Interviewer: The target is a YkuJ family protein from Limosilactobacillus: MQLLFNKNKGDEPVASSSLEKIINRLQAMTLDQTADRQKRTFEQFGIPLCEVTYIRSTREFIFLRYRPRERFHFDELDLAAIEVFNCLYDFRHTF

The starting antibody Fv, numbered sequentially along each chain, is: VH: EVQLVESGGGVVQPGRSLRLSCAASGFTFSDYAMHWVRQAPGKGPEWVAVIFNPLNLTHSADSVKGRFTISRDNSFNTLYLQMNSLGPEDTAVYYCARNGGFGGPRIFQGYFDFWGQGTLVTVSS VL: QSVLTQPPSVSGAPGQRVTISCTGSSSNIGGGKPVHWYQQLPGRAPKLLIFDNNKRPSGVPDRFSGSKSGTSASLAITGLQTEDEAYYYCQSFDTSRYSTVFGGGTKVTVL

Co-folded model of the target and the binder:
Amino acid sequence: MQLLFNKNKGDEPVASSSLEKIINRLQAMTLDQTADRQKRTFEQFGIPLCEVTYIRSTREFIFLRYRPRERFHFDELDLAAIEVFNCLYDFRHTF
Amino acid sequence: EVQLVESGGGVVQPGRSLRLSCAASGFTFSDYAMHWVRQAPGKGPEWVAVIFNPLNLTHSADSVKGRFTISRDNSFNTLYLQMNSLGPEDTAVYYCARNGGFGGPRIFQGYFDFWGQGTLVTVSS
Amino acid sequence: QSVLTQPPSVSGAPGQRVTISCTGSSSNIGGGKPVHWYQQLPGRAPKLLIFDNNKRPSGVPDRFSGSKSGTSASLAITGLQTEDEAYYYCQSFDTSRYSTVFGGGTKVTVL
Repeated sequence: MQLLFNKNKGDEPVASSSLEKIINRLQAMTLDQTADRQKRTFEQFGIPLCEVTYIRSTREFIFLRYRPRERFHFDELDLAAIEVFNCLYDFRHTF
Repeated sequence: EVQLVESGGGVVQPGRSLRLSCAASGFTFSDYAMHWVRQAPGKGPEWVAVIFNPLNLTHSADSVKGRFTISRDNSFNTLYLQMNSLGPEDTAVYYCARNGGFGGPRIFQGYFDFWGQGTLVTVSS
Repeated sequence: QSVLTQPPSVSGAPGQRVTISCTGSSSNIGGGKPVHWYQQLPGRAPKLLIFDNNKRPSGVPDRFSGSKSGTSASLAITGLQTEDEAYYYCQSFDTSRYSTVFGGGTKVTVL
């Protein structure tokens, strides 16, 4: 489960801490060999905002933002992590 | 006053390497994503690469991927571009550019609010 | 070919209005990505002129304005002055390339 970005730390850039958690979750996807496709949904306050699908056979990450709908194909985990980060950040700063 | 000063350009033969530097001052360098943007003679700008300070995540244009490496040293307020396997198509003025806004969303998708004056790289026999 | 298409040149007399178009596609401007504009004087680095479609940085006169509609954007220069003679570039983000993209540039000539 991706935790919501922790805004209460105050001592480090929030981007660094939150991005590390996203990267760790995506890395765990790549280690799960139970199926060719692994999917993780990223949520904030129980609201699904985006998903990442890892395709083991092609080593590809597919990022899908739900609203507005936007889809990227990456061959690098870090780019998928950046897009998840952007998506969660955008939602937090809407309110 | 924000200043970005590029250096390390010159004339090199095809297949050789070159390392560019960009000295930054007048702002908190570590707070900003930084870019390299190049401009071939008589052409429009072409984005080359970006580095985002947290975890030093990077992204490069397809035209330079695998050959160029962007890096930074925040303790010396310096941005670098290591250019390997240079060809004539890499001839350009190379600019250091600061991402508009710092640390926020769309870091790899932003605009460039400050540019250096550039350093010329010429790749010819 | 530049991903974003600009006319190679436009011209106007001092005091007139000129506009510069920037045409993209559904993978950039048409997909809701913002457009930014840069002025490049001869022999100089580009300088940010307009960001996020229509916002001016501090120090840019209000005779420069930007707009965006559909797959295209426009830069307008009113009250044209001789120092406005320069190249102008549009920039956006392209989702199919996952990359920043620029137009090929428009030379503004002051008659």

Designer: Every structure and outcome here is predicted, and none is measured.

Interviewer: Does leucine in place of heavy-chain Arg106, with isoleucine in place of light-chain Thr95, improve binding?

Designer: No, predicted binding worsens. The pose shifts, and position 106 trades its salt bridge to target Asp90 for packing on Leu19, Ile82 and Phe85, apparently a poor exchange. Ile95 still meets target Phe72. The starting design remains the running best.

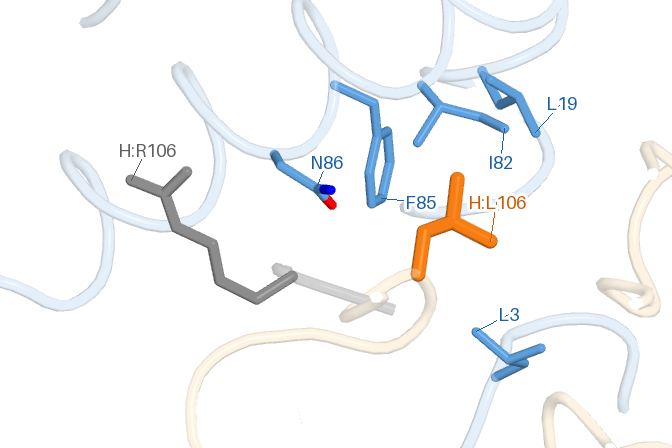
Leucine in place of heavy-chain Arg106 near target Leu19, Ile82 and Phe85, with the old side chain gray, the new orange and the target blue. Throughout, dashed lines are the polar contacts of just the one model drawn; a bond that most other predictions lack is treated as absent in the text.

Interviewer: Tighter or looser with aspartate in place of heavy-chain Leu55 and threonine in place of Pro105?

Designer: Much looser, as predicted, with no reliable pose. Leu55 originally rests against target Leu19 and Glu20, and Pro105 against Tyr89. Aspartate beside Glu20 may bring charge repulsion.

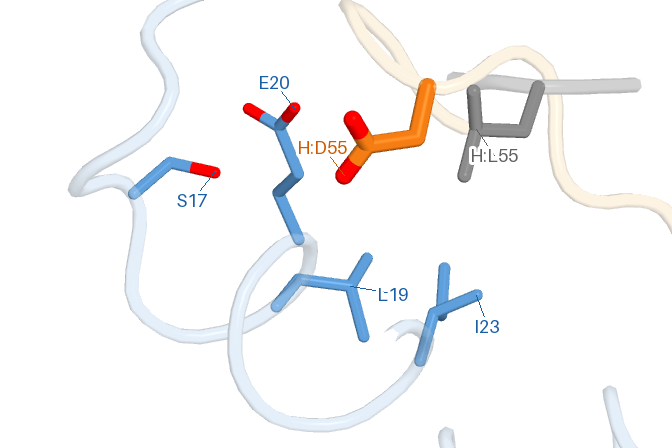
Aspartate in place of heavy-chain Leu55, with target Leu19 and Glu20.

Interviewer: What is the impact of arginine in place of heavy-chain Pro54 and phenylalanine in place of light-chain Tyr98?

Designer: Predicted binding drops sharply, and the pose is uncertain. Pro54 originally touches target Ser16. Tyr98 nestles among target Phe72, Phe74 and Leu79 and hydrogen-bonds to Glu83, which phenylalanine cannot do.

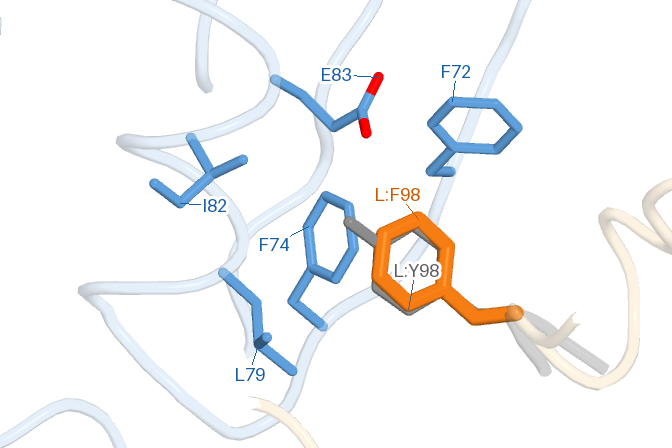
Phenylalanine in place of light-chain Tyr98, with target Phe72, Phe74 and Glu83.

Interviewer: Does isoleucine in place of heavy-chain Leu55, with tryptophan in place of light-chain Tyr98, strengthen or weaken the complex?

Designer: It weakens the modelled complex greatly, leaving no dependable pose. Isoleucine stays hydrophobic, but tryptophan may be too bulky for the tyrosine's niche.

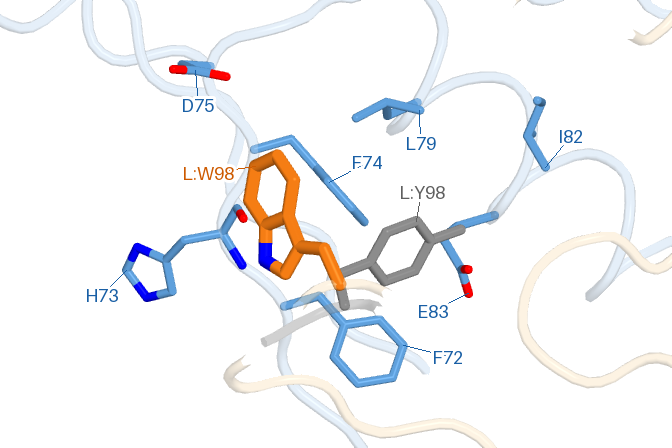
Tryptophan in place of light-chain Tyr98, with target Phe72, Phe74 and Leu79.

Interviewer: Is asparagine in place of heavy-chain Arg106, with valine in place of light-chain Tyr98, worth it?

Designer: Probably not; binding is predicted to fall steeply. The pose is unresolved, but asparagine lacks the charge for target Asp90, and valine has neither ring nor hydroxyl.

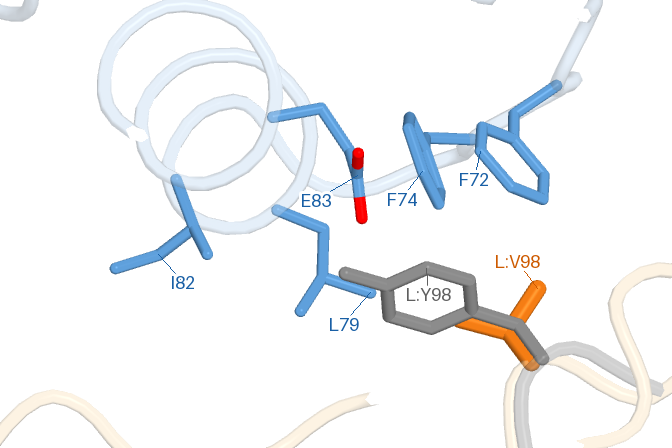
Valine in place of light-chain Tyr98, overlaid on the earlier pose with target Phe72 and Glu83.

Interviewer: Does binding improve with heavy-chain glycine in place of Leu55, serine in place of Pro105 and glutamine in place of Arg106?

Designer: No, it is predicted to worsen. Two nonpolar side chains and a positive charge go together, and without a trustworthy pose their effects cannot be separated.

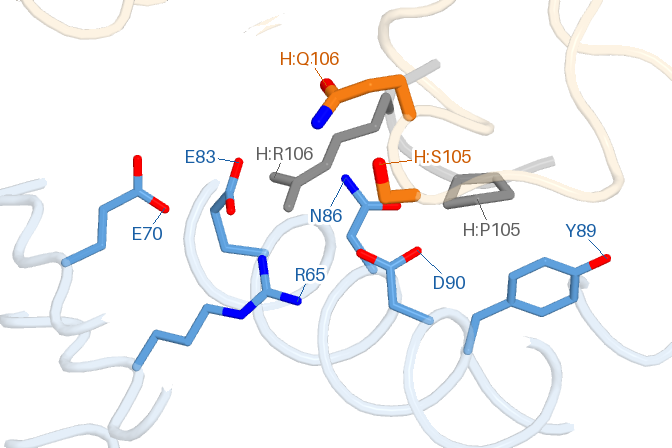
Heavy-chain serine in place of Pro105 and glutamine in place of Arg106, with target Tyr89 and Asp90.

Interviewer: Tighter or looser with heavy-chain glycine in place of Leu55 and histidine in place of Arg106?

Designer: Neither, really, by prediction, so the running best stands. In a shifted pose, Gly55 loses target Leu19 and Glu20, while His106 hydrogen-bonds to Asp90. Shedding arginine's like-charge encounter with target Arg65 may compensate.

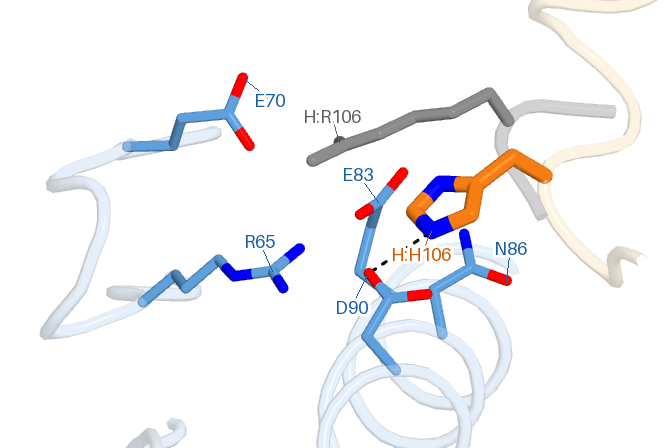
Histidine in place of heavy-chain Arg106, with target Arg65, Asn86 and Asp90.

Interviewer: What is the impact of valine in place of heavy-chain Pro54 and tryptophan in place of light-chain Tyr98?

Designer: Expected binding decreases greatly, with no settled pose. Tryptophan fares badly with a second partner edit, suggesting it poorly reproduces the tyrosine's fit.

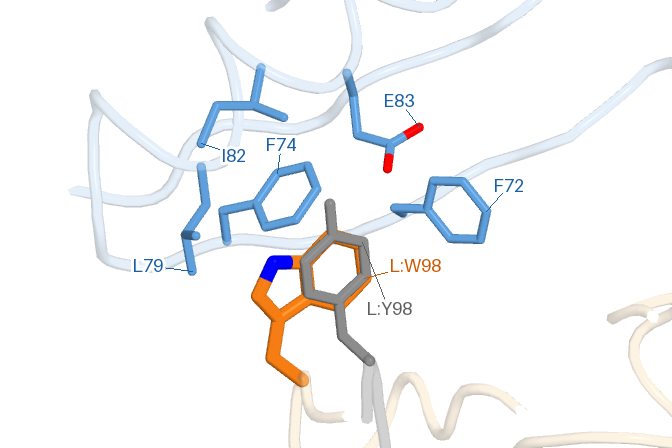
Tryptophan in place of light-chain Tyr98, with target Phe72, Leu79 and Glu83.

Interviewer: Stronger or weaker with threonine in place of heavy-chain Leu55, valine in place of heavy-chain Gly104 and glycine in place of light-chain Tyr98?

Designer: Far weaker in prediction, and the pose is unreliable. Gly104 originally just grazes target Tyr89, so losing the tyrosine's whole side chain seems the likelier cause.

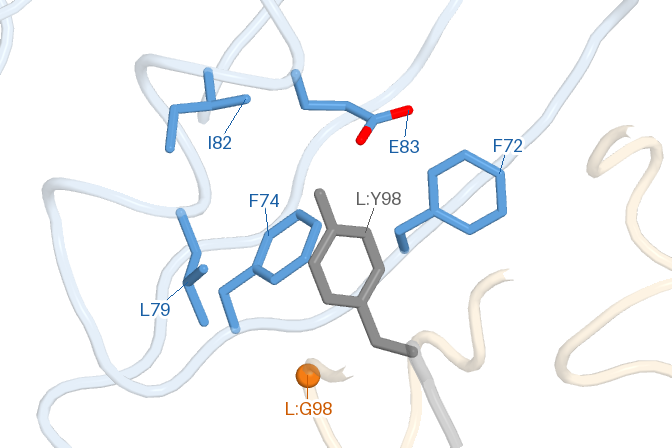
Glycine in place of light-chain Tyr98, with target Phe72, Phe74 and Glu83.

Interviewer: Is heavy-chain tyrosine in place of Arg106, with histidine in place of Phe108, worth it?

Designer: Probably, yes; a gain is predicted, and this mutant becomes the running best. The pose moves. Tyr106 lies against target Phe85, giving up Asp90. Position 108 leaves target Leu79 and Ile82 for Phe72 and a hydrogen bond to Glu83, a mixed site that plausibly suits a polar ring.

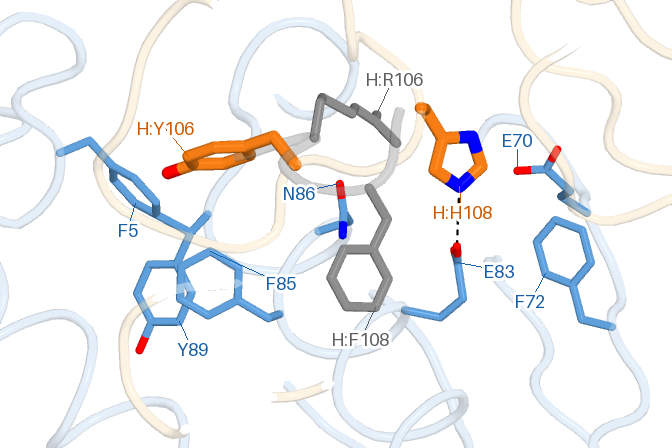
Heavy-chain tyrosine in place of Arg106 and histidine in place of Phe108, with target Phe72, Glu83 and Phe85.

Interviewer: Does binding improve with leucine in place of heavy-chain Pro105, lysine in place of heavy-chain Tyr106 and alanine in place of light-chain Gly31?

Designer: Yes, predicted binding improves, and all three carry forward. With another shift, position 105 swaps target Leu19 for Leu3, keeping Ile82, Phe85 and a backbone hydrogen bond to Asn86. Lys106 leaves target Phe85, lies along Tyr89 and restores the Asp90 salt bridge. Ala31 makes no lasting contact, so the heavy-chain pair probably matters more.

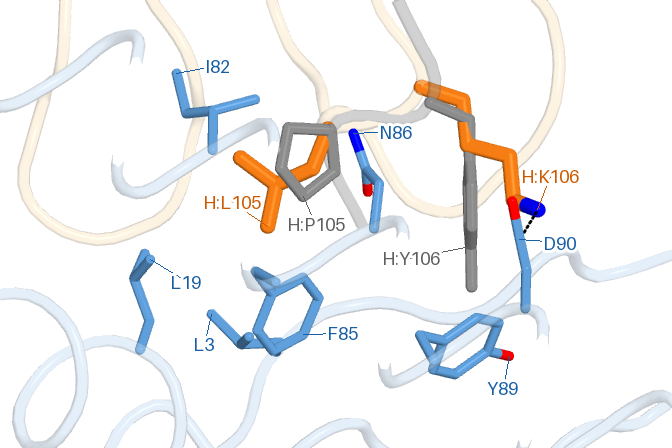
Heavy-chain leucine in place of Pro105 and lysine in place of Tyr106, with target Phe85, Tyr89 and Asp90.

Interviewer: Tighter or looser with heavy-chain proline in place of Leu105 and phenylalanine in place of His108?

Designer: Much looser, the prediction says. As the pose shifts, position 105 loses target Leu3 and Ile82, though it gains Tyr89. Phe108 meets only target Ile82, forfeiting Phe72 and the Glu83 hydrogen bond. At least one of these reversions appears costly.

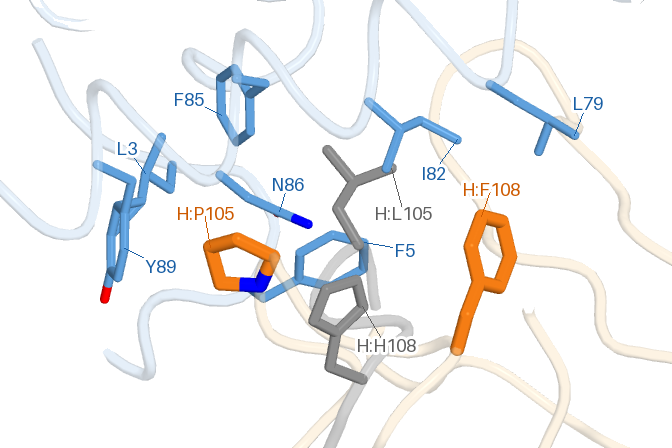
Heavy-chain proline in place of Leu105 and phenylalanine in place of His108, with target Ile82, Phe85 and Tyr89.

Interviewer: What is the impact of heavy-chain glycine in place of Pro54 and phenylalanine in place of Leu55?

Designer: Predicted binding decreases. Position 54 loses its contact with target Leu3, and in the altered pose Phe55 keeps Leu19 but exchanges Glu20 for Ser16. Glycine may also loosen this CDR-H2 loop.

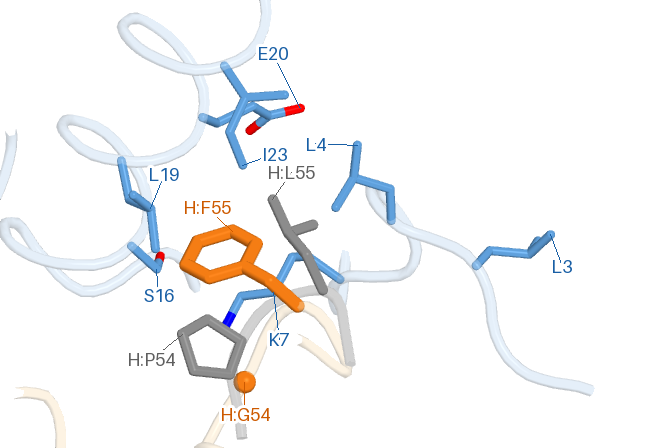
Heavy-chain glycine in place of Pro54 and phenylalanine in place of Leu55, with target Leu3, Ser16 and Leu19.

Interviewer: Does heavy-chain lysine in place of Leu57, with tryptophan in place of His108, strengthen or weaken the complex?

Designer: It weakens the predicted complex greatly. The pose moves, and Lys57 gains a salt bridge to target Asp78 but loses Ile23 and Ile82. Trp108, perhaps too large, loses target Phe72 and the Glu83 hydrogen bond, merely brushing the surface.

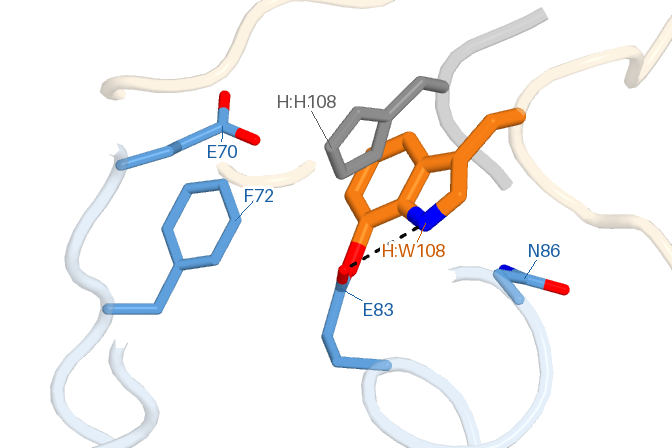
Tryptophan in place of heavy-chain His108, with target Phe72, Glu83 and Asn86.

Interviewer: Is heavy-chain isoleucine in place of Leu57, with serine in place of Gly110, worth it?

Designer: Probably, yes; binding is predicted to rise, making this mutant the running best. Ile57 keeps target Asp78 and Ile82 but loses Ile23, and position 110 has no stable contact before or after. The contacts do not explain the gain.

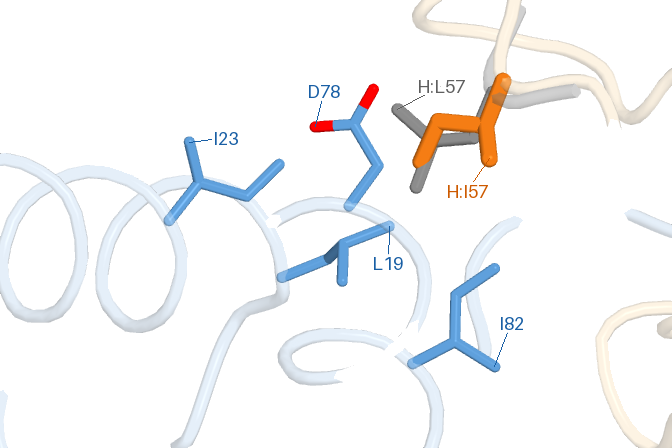
Isoleucine in place of heavy-chain Leu57, with target Ile23, Asp78 and Ile82.

Interviewer: Does light-chain valine in place of Lys33, with serine in place of Tyr98, improve binding?

Designer: No, predicted binding is far worse. Val33 loses the salt bridge to target Glu70. In the shifted pose, Ser98 hydrogen-bonds to the backbone of target His73, apparently little compensation for the tyrosine's packing and Glu83 bond.

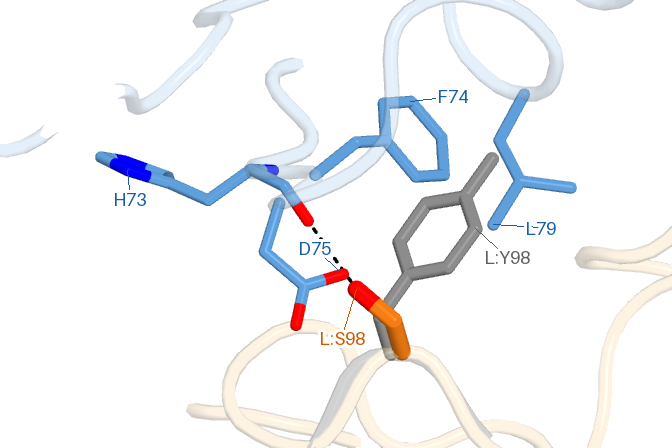
Serine in place of light-chain Tyr98, with target His73, Phe74 and Leu79.

Interviewer: Which design is best overall?

Designer: The one carrying heavy-chain Ile57, Leu105, Lys106, His108 and Ser110 with light-chain Ala31. It has a confidently modelled interface and is predicted to bind far better than the start: VH: EVQLVESGGGVVQPGRSLRLSCAASGFTFSDYAMHWVRQAPGKGPEWVAVIFNPLNITHSADSVKGRFTISRDNSFNTLYLQMNSLGPEDTAVYYCARNGGFGGLKIHQSYFDFWGQGTLVTVSS VL: QSVLTQPPSVSGAPGQRVTISCTGSSSNIGAGKPVHWYQQLPGRAPKLLIFDNNKRPSGVPDRFSGSKSGTSASLAITGLQTEDEAYYYCQSFDTSRYSTVFGGGTKVTVL

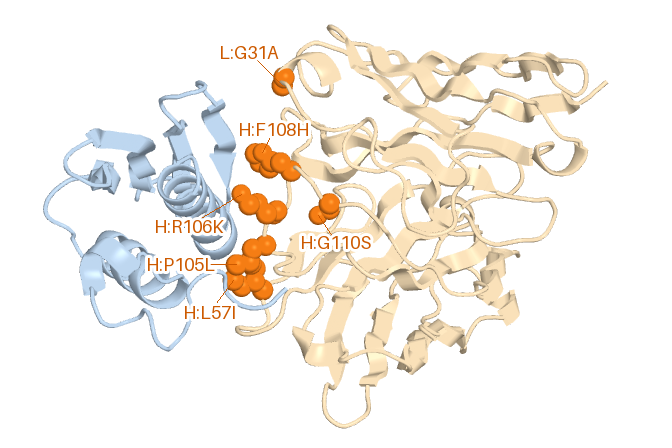
The final complex, with the target pale blue, the binder pale orange and changed side chains as orange spheres.

Interviewer: What does this target want from a binder?

Designer: The predictions favor light-chain Tyr98, its ring among target Phe72, Phe74 and Leu79 and its hydroxyl on Glu83, with heavy-chain His108 as a second polar ring bonding to Glu83. They favor aliphatic side chains at heavy-chain 57 and 105 against target Ile82, and lysines at heavy-chain 106 and light-chain 33 facing target Asp90 and Glu70.

They disfavor replacing light-chain Tyr98, since every mutant that does so fares far worse, and placing larger rings at heavy-chain 108 or charges at heavy-chain 55 or 57. These edits always come in combination, so each individual preference remains an inference.